# Designing a minibinder against a halobacterial UspA-family protein

The starting design was a 66-residue minibinder that lay along an exposed strand of its target, a UspA-family nucleotide-binding protein from Halobacteria. All structures and outcomes here were computed, so every statement about binding rests on a predicted interface and not on a measurement.

Target sequence: MTFVVPFDGTELAEAALIRAVEFSTVLDEPITAVVVVPNLSDRYARERGWIGDDESFDLRTILSQLQRTVADIAPEANFQHIVVDRRAPAGSIATRLRNFARQADASMVFIGSENAGQIVASVSSVGAKVAAENTYDVVIVRNRGPAKATKLSERSPYQGPDGDSRNR

Starting binder: MDLKELIDEIIKEFKKKKSVPFSIKLSEGDEIEFVFKNPKNKKRIKKILKALFDLTDIDIKKIKIQ

A model of the two together, with the target as the first chain:
């Protein structure tokens, strides 16, 4: 079994990964970070900060960058990606993530979201009956900053160069 | 309520609803929402809750099963 952490490089996704590391230490379970990439989508990549405003989509560069960010937070985590059509709607992305978590034998899925995450929104309210057949529990993390560094071990993984996100 | 009583309540609610959501507020602006969707057994539930309390310093009296 593994923890699954949908990861997109946002601060909320980093907070969710930090929480997964804490639970992994106590529960002795490995972590799998999974990135969903809308292929050739400059707009999506720019919104996530994967590329600069003058840069074009490059899958290998994006994945390498995100893998390094994951390794900085969770050096023992497995890193996986899923490529989807650049126009994939949010519900399709959520379906791909749920299917990945099931196939990976996930025990817990950690989701960072201001809005309870699109995965949870697709699964939680309408999908409560469908979710009753899921093999994993869900943890939603709403921490918007490094406020929990004192609750993490002294190896806090929050380490952006000017890593305070409160000014964004 | 103590941890044993909370575990028993979660199992009771799971038998009724097949899903046990609850929210945990840690501090102002910091919230974890946990949903038991497949609590495999009492030992697993206990281990998860103990980890949650150890990691978050949450007051057990503030837990609401939804």
């Amino acid at each position: 079994m593994t923890f699954v952490v949908p990861f997109d490089g946002t601060e909320l996704a980093e907070a969710a990964l930090i929480r997964a590391v804490e639970f992994s230490t106590v529960l002795d379970e490995p972590i799998t970070a999974v990135v969903v990439v809308p292929n050739l989508s400059d707009r999506y990549a720019r919104e996530r900060g994967w590329i600069g405003d003058d840069e074009s989509f490059d899958l290998r560069t994006i994945l390498s960058q995100l893998q390094r960010t994951v390794a900085d937070i969770a050096p023992e985590a497995n890193f996986q990606h899923i490529v989807v059509d650049r126009r994939a709607p949010a519900g399709s992305i959520a379906t791909r993530l749920r299917n990945f978590a099931r196939q990976a034998d996930a025990s817990m899925v950690f989701i960072g979201s201001e809005n309870a995450g699109q995965i949870v929104a697709s699964v939680s309210s309408v999908g409560a009956k469908v979710a009753a057949e899921n093999t994993y529990d869900v943890v939603i993390v709403r921490n918007r900053g490094p406020a929990k560094a004192t609750k993490l071990s002294e190896r806090s993984p929050y380490q952006g160069p000017d890593g305070d996100s409160r000014n964004r | 309520m103590d941890l044993k009583e909370l575990i028993d309540e979660i199992i009771k609610e799971f038998k009724k609803k097949k899903s046990v959501p609850f929210s945990i507020k840690l501090s102002e602006g910091d919230e974890i929402e946990f949903v038991f969707k497949n609590p495999k057994n009492k030992k697993r539930i206990k281990k998860i809750l103990k980890a949650l309390f150890d990691l978050t310093d949450i007051d057990i009296k503030k837990i609401k099963i939804q």

The binder's second strand extended the target's sheet, with E31, E33 and V35 making backbone hydrogen bonds to target R142, I140 and V138. In the following loop, binder K37 bonded through its backbone to target D137. The binder's second helix laid K47, A51, L52 and L55 against a largely nonpolar patch formed by target F23, V26 and L27.

Each round was compared with the working design, the best one so far. Below, target residues are labelled as such, and all others belong to the binder.

## The helix and the paired strand

In round 1, the prediction was that binding would deteriorate should L52→E be made. L52, in the second helix, had rested against target F23, and with glutamate there the binder could not be placed with confidence. Burying a carboxylate against an aromatic ring costs hydration and supplies no charged partner, which probably explains the loss. Leucine stayed.

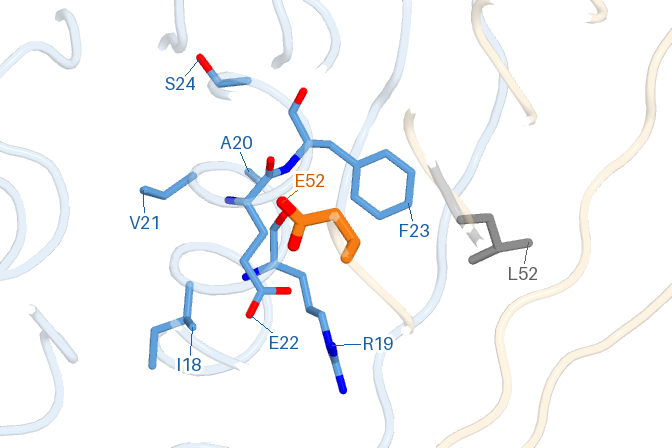
L52→E is overlaid on the earlier pose near target R19, E22 and F23, with the old side chain gray, the new one orange and target residues blue. These views use one predicted model apiece and draw its polar contacts as dashes; only those that persist from model to model count as bonds in the text.

The E31→R change of round 2 was predicted to hurt binding badly. E31 had paired its backbone with target R142 and lain against that residue, whereas the variant had no reliable placement. Setting one arginine beside another plausibly brought repulsion into the strand pairing, and the substitution was dropped.

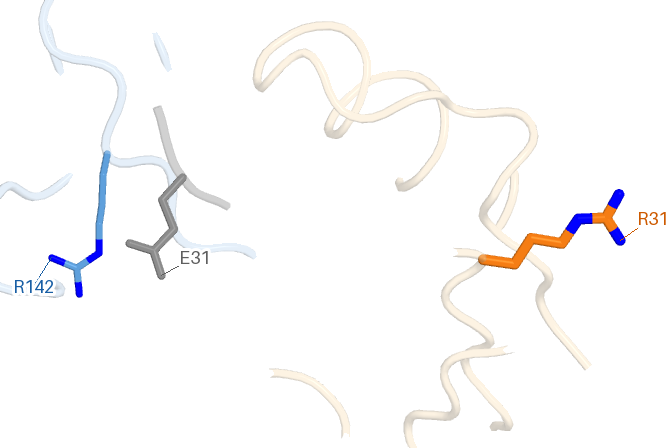
E31→R is overlaid on the earlier pose beside target R142.

In round 3, D30→Q/I32→L was likely an improvement. Both positions lay on the paired strand. Residue 30 moved its contact from target N143 to G145, and residue 32 from target R19 to V141. Leucine against valine is a good nonpolar match, but the two substitutions came together and neither could be credited alone. The pair entered the working design.

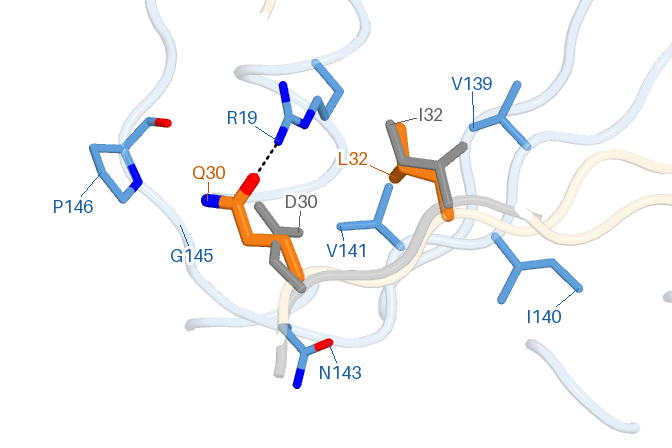
D30→Q/I32→L is shown with target R19, V141, N143 and G145.

Round 4 tried E31→D, and recognition of the target was expected to continue unaltered. The shorter aspartate kept the backbone bond to target R142, but gave up glutamate's packing against it and a backbone bond to target N143. Those contacts apparently mattered little while the strands stayed paired. E31 was retained.

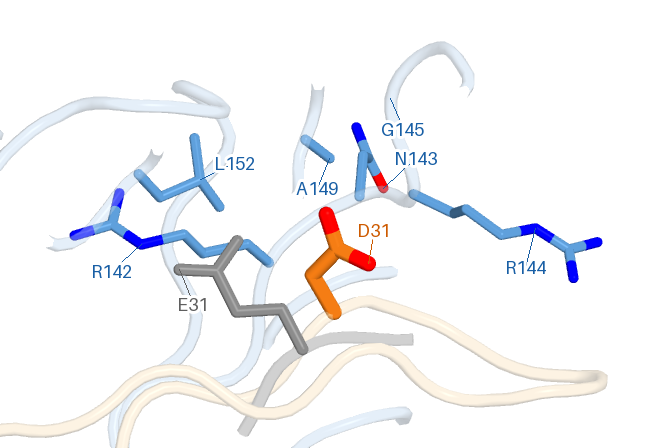
E31→D is shown near target R142, N143 and R144, with the old binder overlaid on the new pose.

## The loop and the ends of the strand

The G29→S/K37→A change of round 5 was neutral for predicted binding. At the start of the strand, glycine had only grazed target N143, while serine made a backbone bond with target R144. In the loop, alanine preserved lysine's packing on target N134 and Y136 and its backbone bond to target D137, suggesting that these contacts did not need a long side chain. F36, R44 and I48 also gained contacts, without net benefit, and the working design stood.

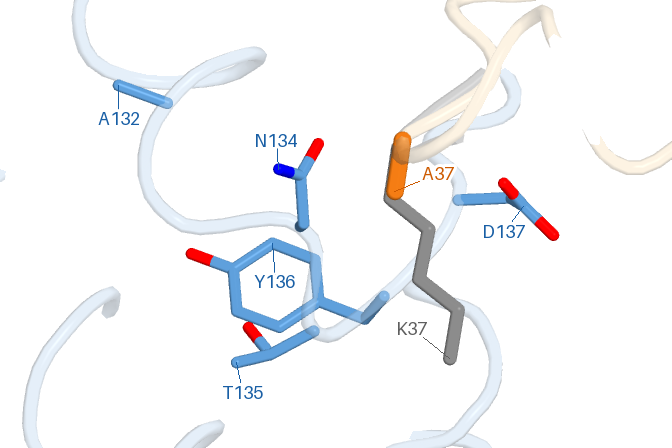
K37→A is shown with target N134, Y136 and D137.

F36→I, in round 6, was likely a setback. Both residues, at the end of the strand, made only slight contact with target D137, and K37 even gained a hydrogen bond to the backbone of target A131. The contacts did not explain the decline, and phenylalanine stayed.

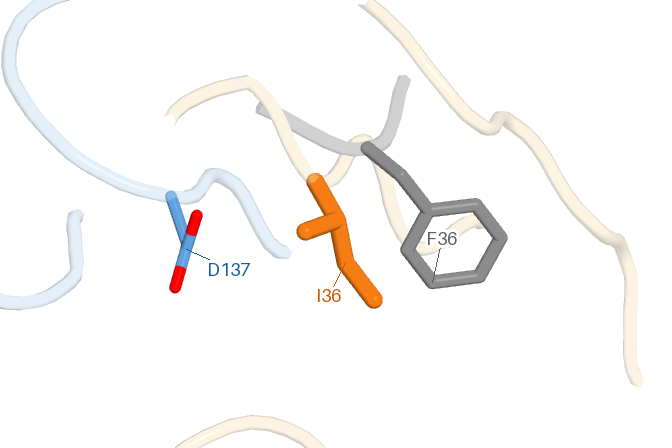
F36→I is shown beside target D137.

In round 7, modelled recognition improved when N41→R was made. The loop asparagine had no consistent contact with the target, and arginine merely brushed target M1. Farther away, E28 gained a salt bridge to target R19, and Q30 came to rest on target V141. Any benefit therefore seemed indirect. R41 was carried forward.

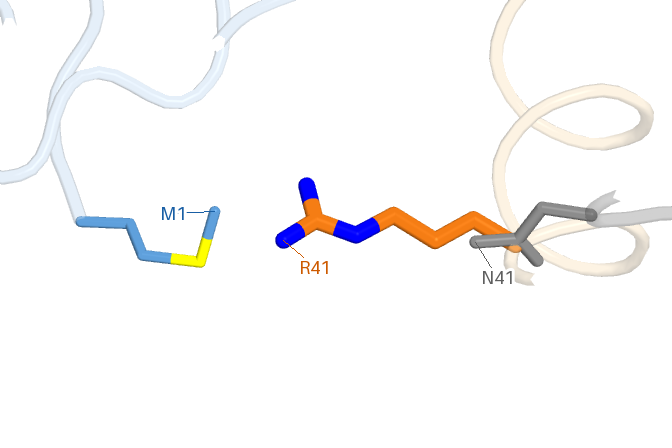
N41→R is shown near target M1.

The E33→T/I58→D change of round 8 was computed to hurt binding severely. E33 had paired with target I140 in the middle of the strand, while I58, in a loop, had no lasting target contact. No dependable complex emerged for the variant. Replacing a nonpolar residue with a charged one might have disturbed the binder's own fold, but this round could not separate the two substitutions. Neither was kept.

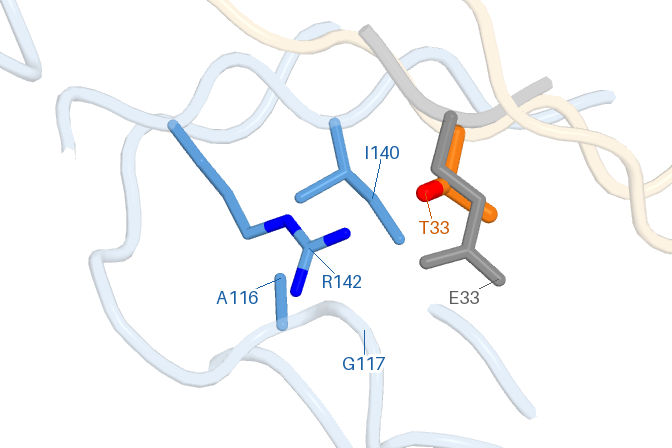
E33→T is overlaid on the earlier pose near target I140 and R142.

Round 9's F36→M was likely a step backward. Phenylalanine had by now been packing on target D137, which methionine scarcely reached, and the binder shifted. K37 and N38 gained loop contacts, but the E28 salt bridge, Q30's packing on target V141 and E31's backbone bond to target R142 were lost. Since isoleucine had also fared worse, the aromatic ring may have helped hold the strand in position. F36 remained.

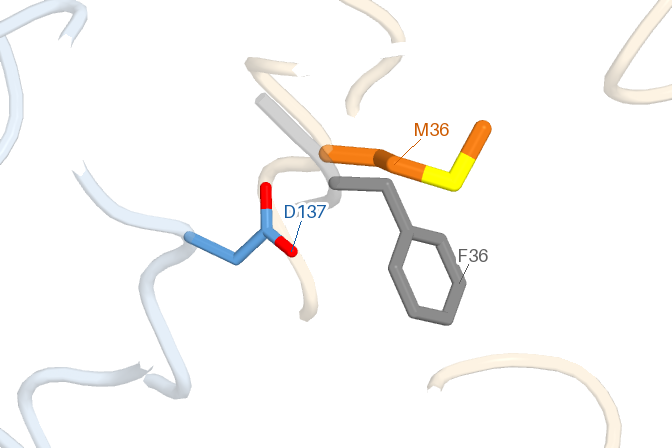
F36→M is shown beside target D137, with the old binder overlaid on the new pose.

In round 10, recognition was predicted to deteriorate sharply should Q30→V be made. Glutamine had hydrogen-bonded to target R19 and lain against target V141. Valine, short and without a polar tip, only skimmed target R19, R142 and N143, and the E28 salt bridge disappeared too. The position seemed to need a side chain able to accept a hydrogen bond, and glutamine was kept.

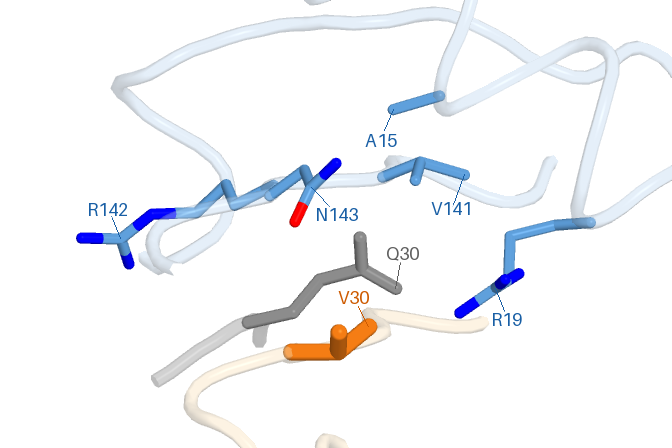
Q30→V is shown with target R19, V141, R142 and N143.

The L26→Y change of round 11 weakened predicted binding. On the binder's first strand, leucine and tyrosine alike made only glancing contact with target R19. Q30, however, moved from target V141 to N143, and E28 lost its salt bridge to target R19. The larger ring may have unsettled these neighbours, and it was not adopted.

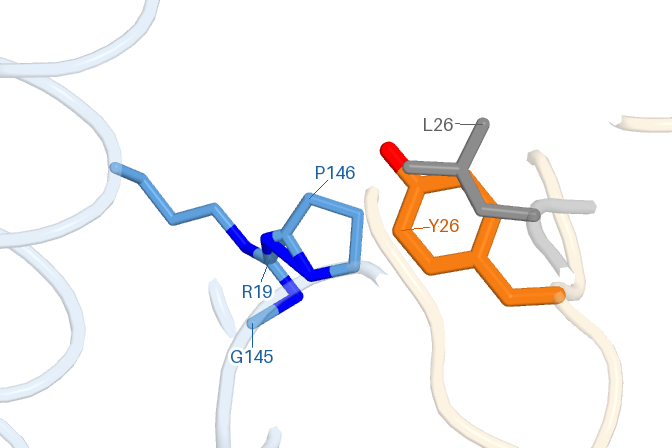
L26→Y is shown with target R19, G145 and P146.

## Side chains across the sheet and helix

In round 12, E31→I/E33→T/F34→V was likely a gain. I31 and T33 kept the backbone bonds to target R142 and I140, although the glutamates' packing and E31's salt bridge to target R142 were lost. F34 had pressed on target F23 and V139, whereas valine only lightly touched target M108, V138 and V139. K37 gained packing on target N134.

Contacts alone did not account for the gain. All three new residues are β-branched and favor strand geometry, so together they may have steadied the pairing. Threonine at 33 was evidently tolerable here, which cast suspicion on I58→D in round 8, though the background differed. All three substitutions joined the working design.

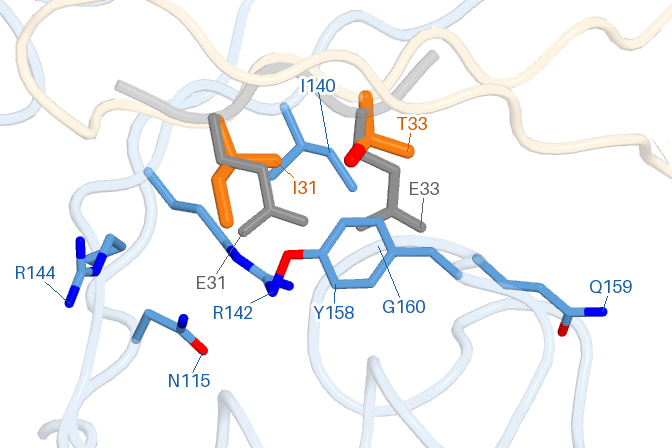
E31→I and E33→T are shown near target I140, R142 and R144, with the old binder overlaid on the new pose.

Round 13 made K25→R/F36→L/K37→M, and recognition was expected to deteriorate. Residue 25, on the first strand, still held a positive charge near target R144, and residue 36 still just grazed target D137. Methionine kept the backbone bond to target D137 but lost lysine's hydrogen bonds to the backbone of target A131 and E133, packing on target V123, T135 and Y136 as the binder moved. The result fitted the earlier losses at position 36, but no single cause was isolated. The set was discarded.

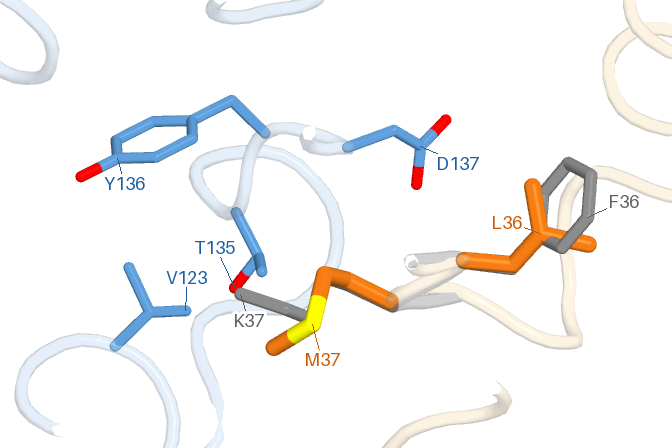
F36→L and K37→M are shown with target V123, T135, Y136 and D137, with the old binder overlaid on the new pose.

The V35→L/A51→H change of round 14 helped predicted binding. On the strand, leucine kept valine's backbone bond and packing with target V138 and also reached target I140. On the helix, histidine added target E22 to alanine's contacts with target F23 and V26. The binder resettled, so that R44 formed a salt bridge with target D137 and I48 met target F23, while L55 left target E22 and F23. Both larger side chains plausibly filled available space, though their shares were unknown. Both were kept.

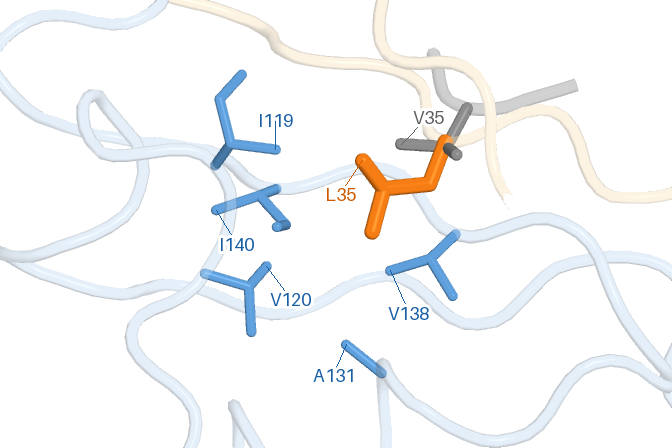
V35→L is shown with target I119, V120, V138 and I140.

In round 15, L26→Y/V34→F/K40→Y was likely a major setback. Tyrosine 26, where leucine had hardly met target R19, packed on target R19, P146, A149 and L152 and hydrogen-bonded to target E22. Phenylalanine 34 replaced valine's light contacts with packing on target F23, M108 and V139, while loop residue 40 stayed clear of the target. Yet the binder shifted, and L35 lost target I140. The added bulk may have displaced the strand, and the many new contacts did not make a better design. None of the three was kept.

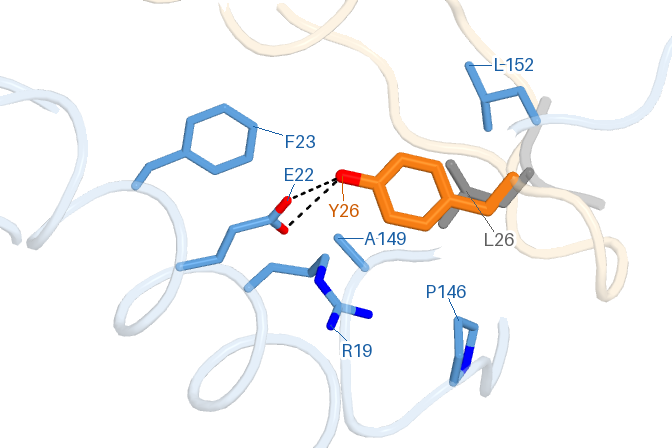
L26→Y is shown with target R19, E22, P146, A149 and L152, with the old binder overlaid on the new pose.

In round 16, recognition was predicted to fall steeply should K37→P be made. Lysine had bonded to target A131, E133 and D137 and packed on target N134 and Y136, but the proline variant could not be positioned reliably. Proline lacks an amide hydrogen and restricts the backbone. Because alanine and methionine had both preserved the bond to target D137, a backbone defect was the likeliest explanation. K37 stayed.

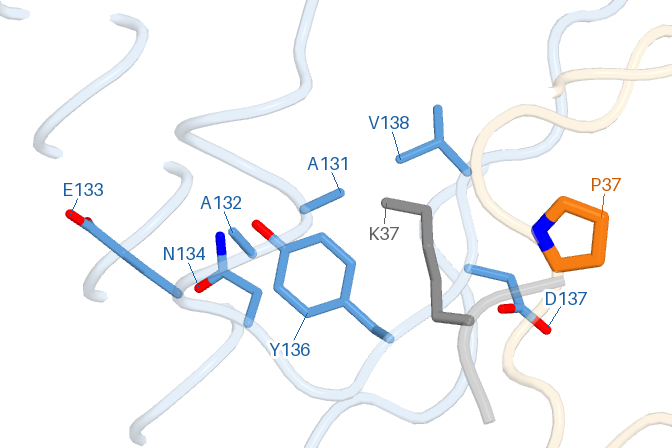
K37→P is shown with target A131, E133, N134, Y136 and D137.

## The whole interface

The best design was that of round 14, which carried D30→Q/E31→I/I32→L/E33→T/F34→V/V35→L/N41→R/A51→H. Its interface was modelled with confidence, and it was predicted to bind far better than the starting design.

Final binder: MDLKELIDEIIKEFKKKKSVPFSIKLSEGQILTVLFKNPKRKKRIKKILKHLFDLTDIDIKKIKIQ

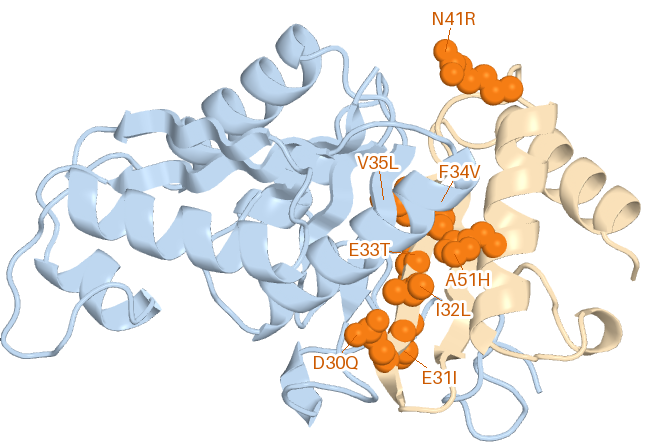
The final complex is shown with the target pale blue, the binder pale orange and the side chains that differ from the start as orange spheres.

## What the target wants from a binder

The predictions favored a binder that extended the target's sheet, with positions 29, 31, 33 and 35 pairing through the backbone with target R144, R142, I140 and V138. They preferred β-branched residues at 31, 33 and 34, taken as a set, and the best design had leucines at 32 and 35 against target V141 and I140. Position 30 favored glutamine over valine, probably for its bond to target R19. Position 36 favored phenylalanine, and 37 a residue able to keep the backbone bond to target D137. Arginine at 41 helped, apparently indirectly.

On the helix, the favored arrangement covered target F23, V26 and L27 with I48, H51 and L52, while R44 formed salt bridges with target E29 and D137. The predictions counted against glutamate at 52, arginine at 31, proline at 37, tyrosine at 26 and aliphatic replacements for F36, and left aspartate at 58 suspect.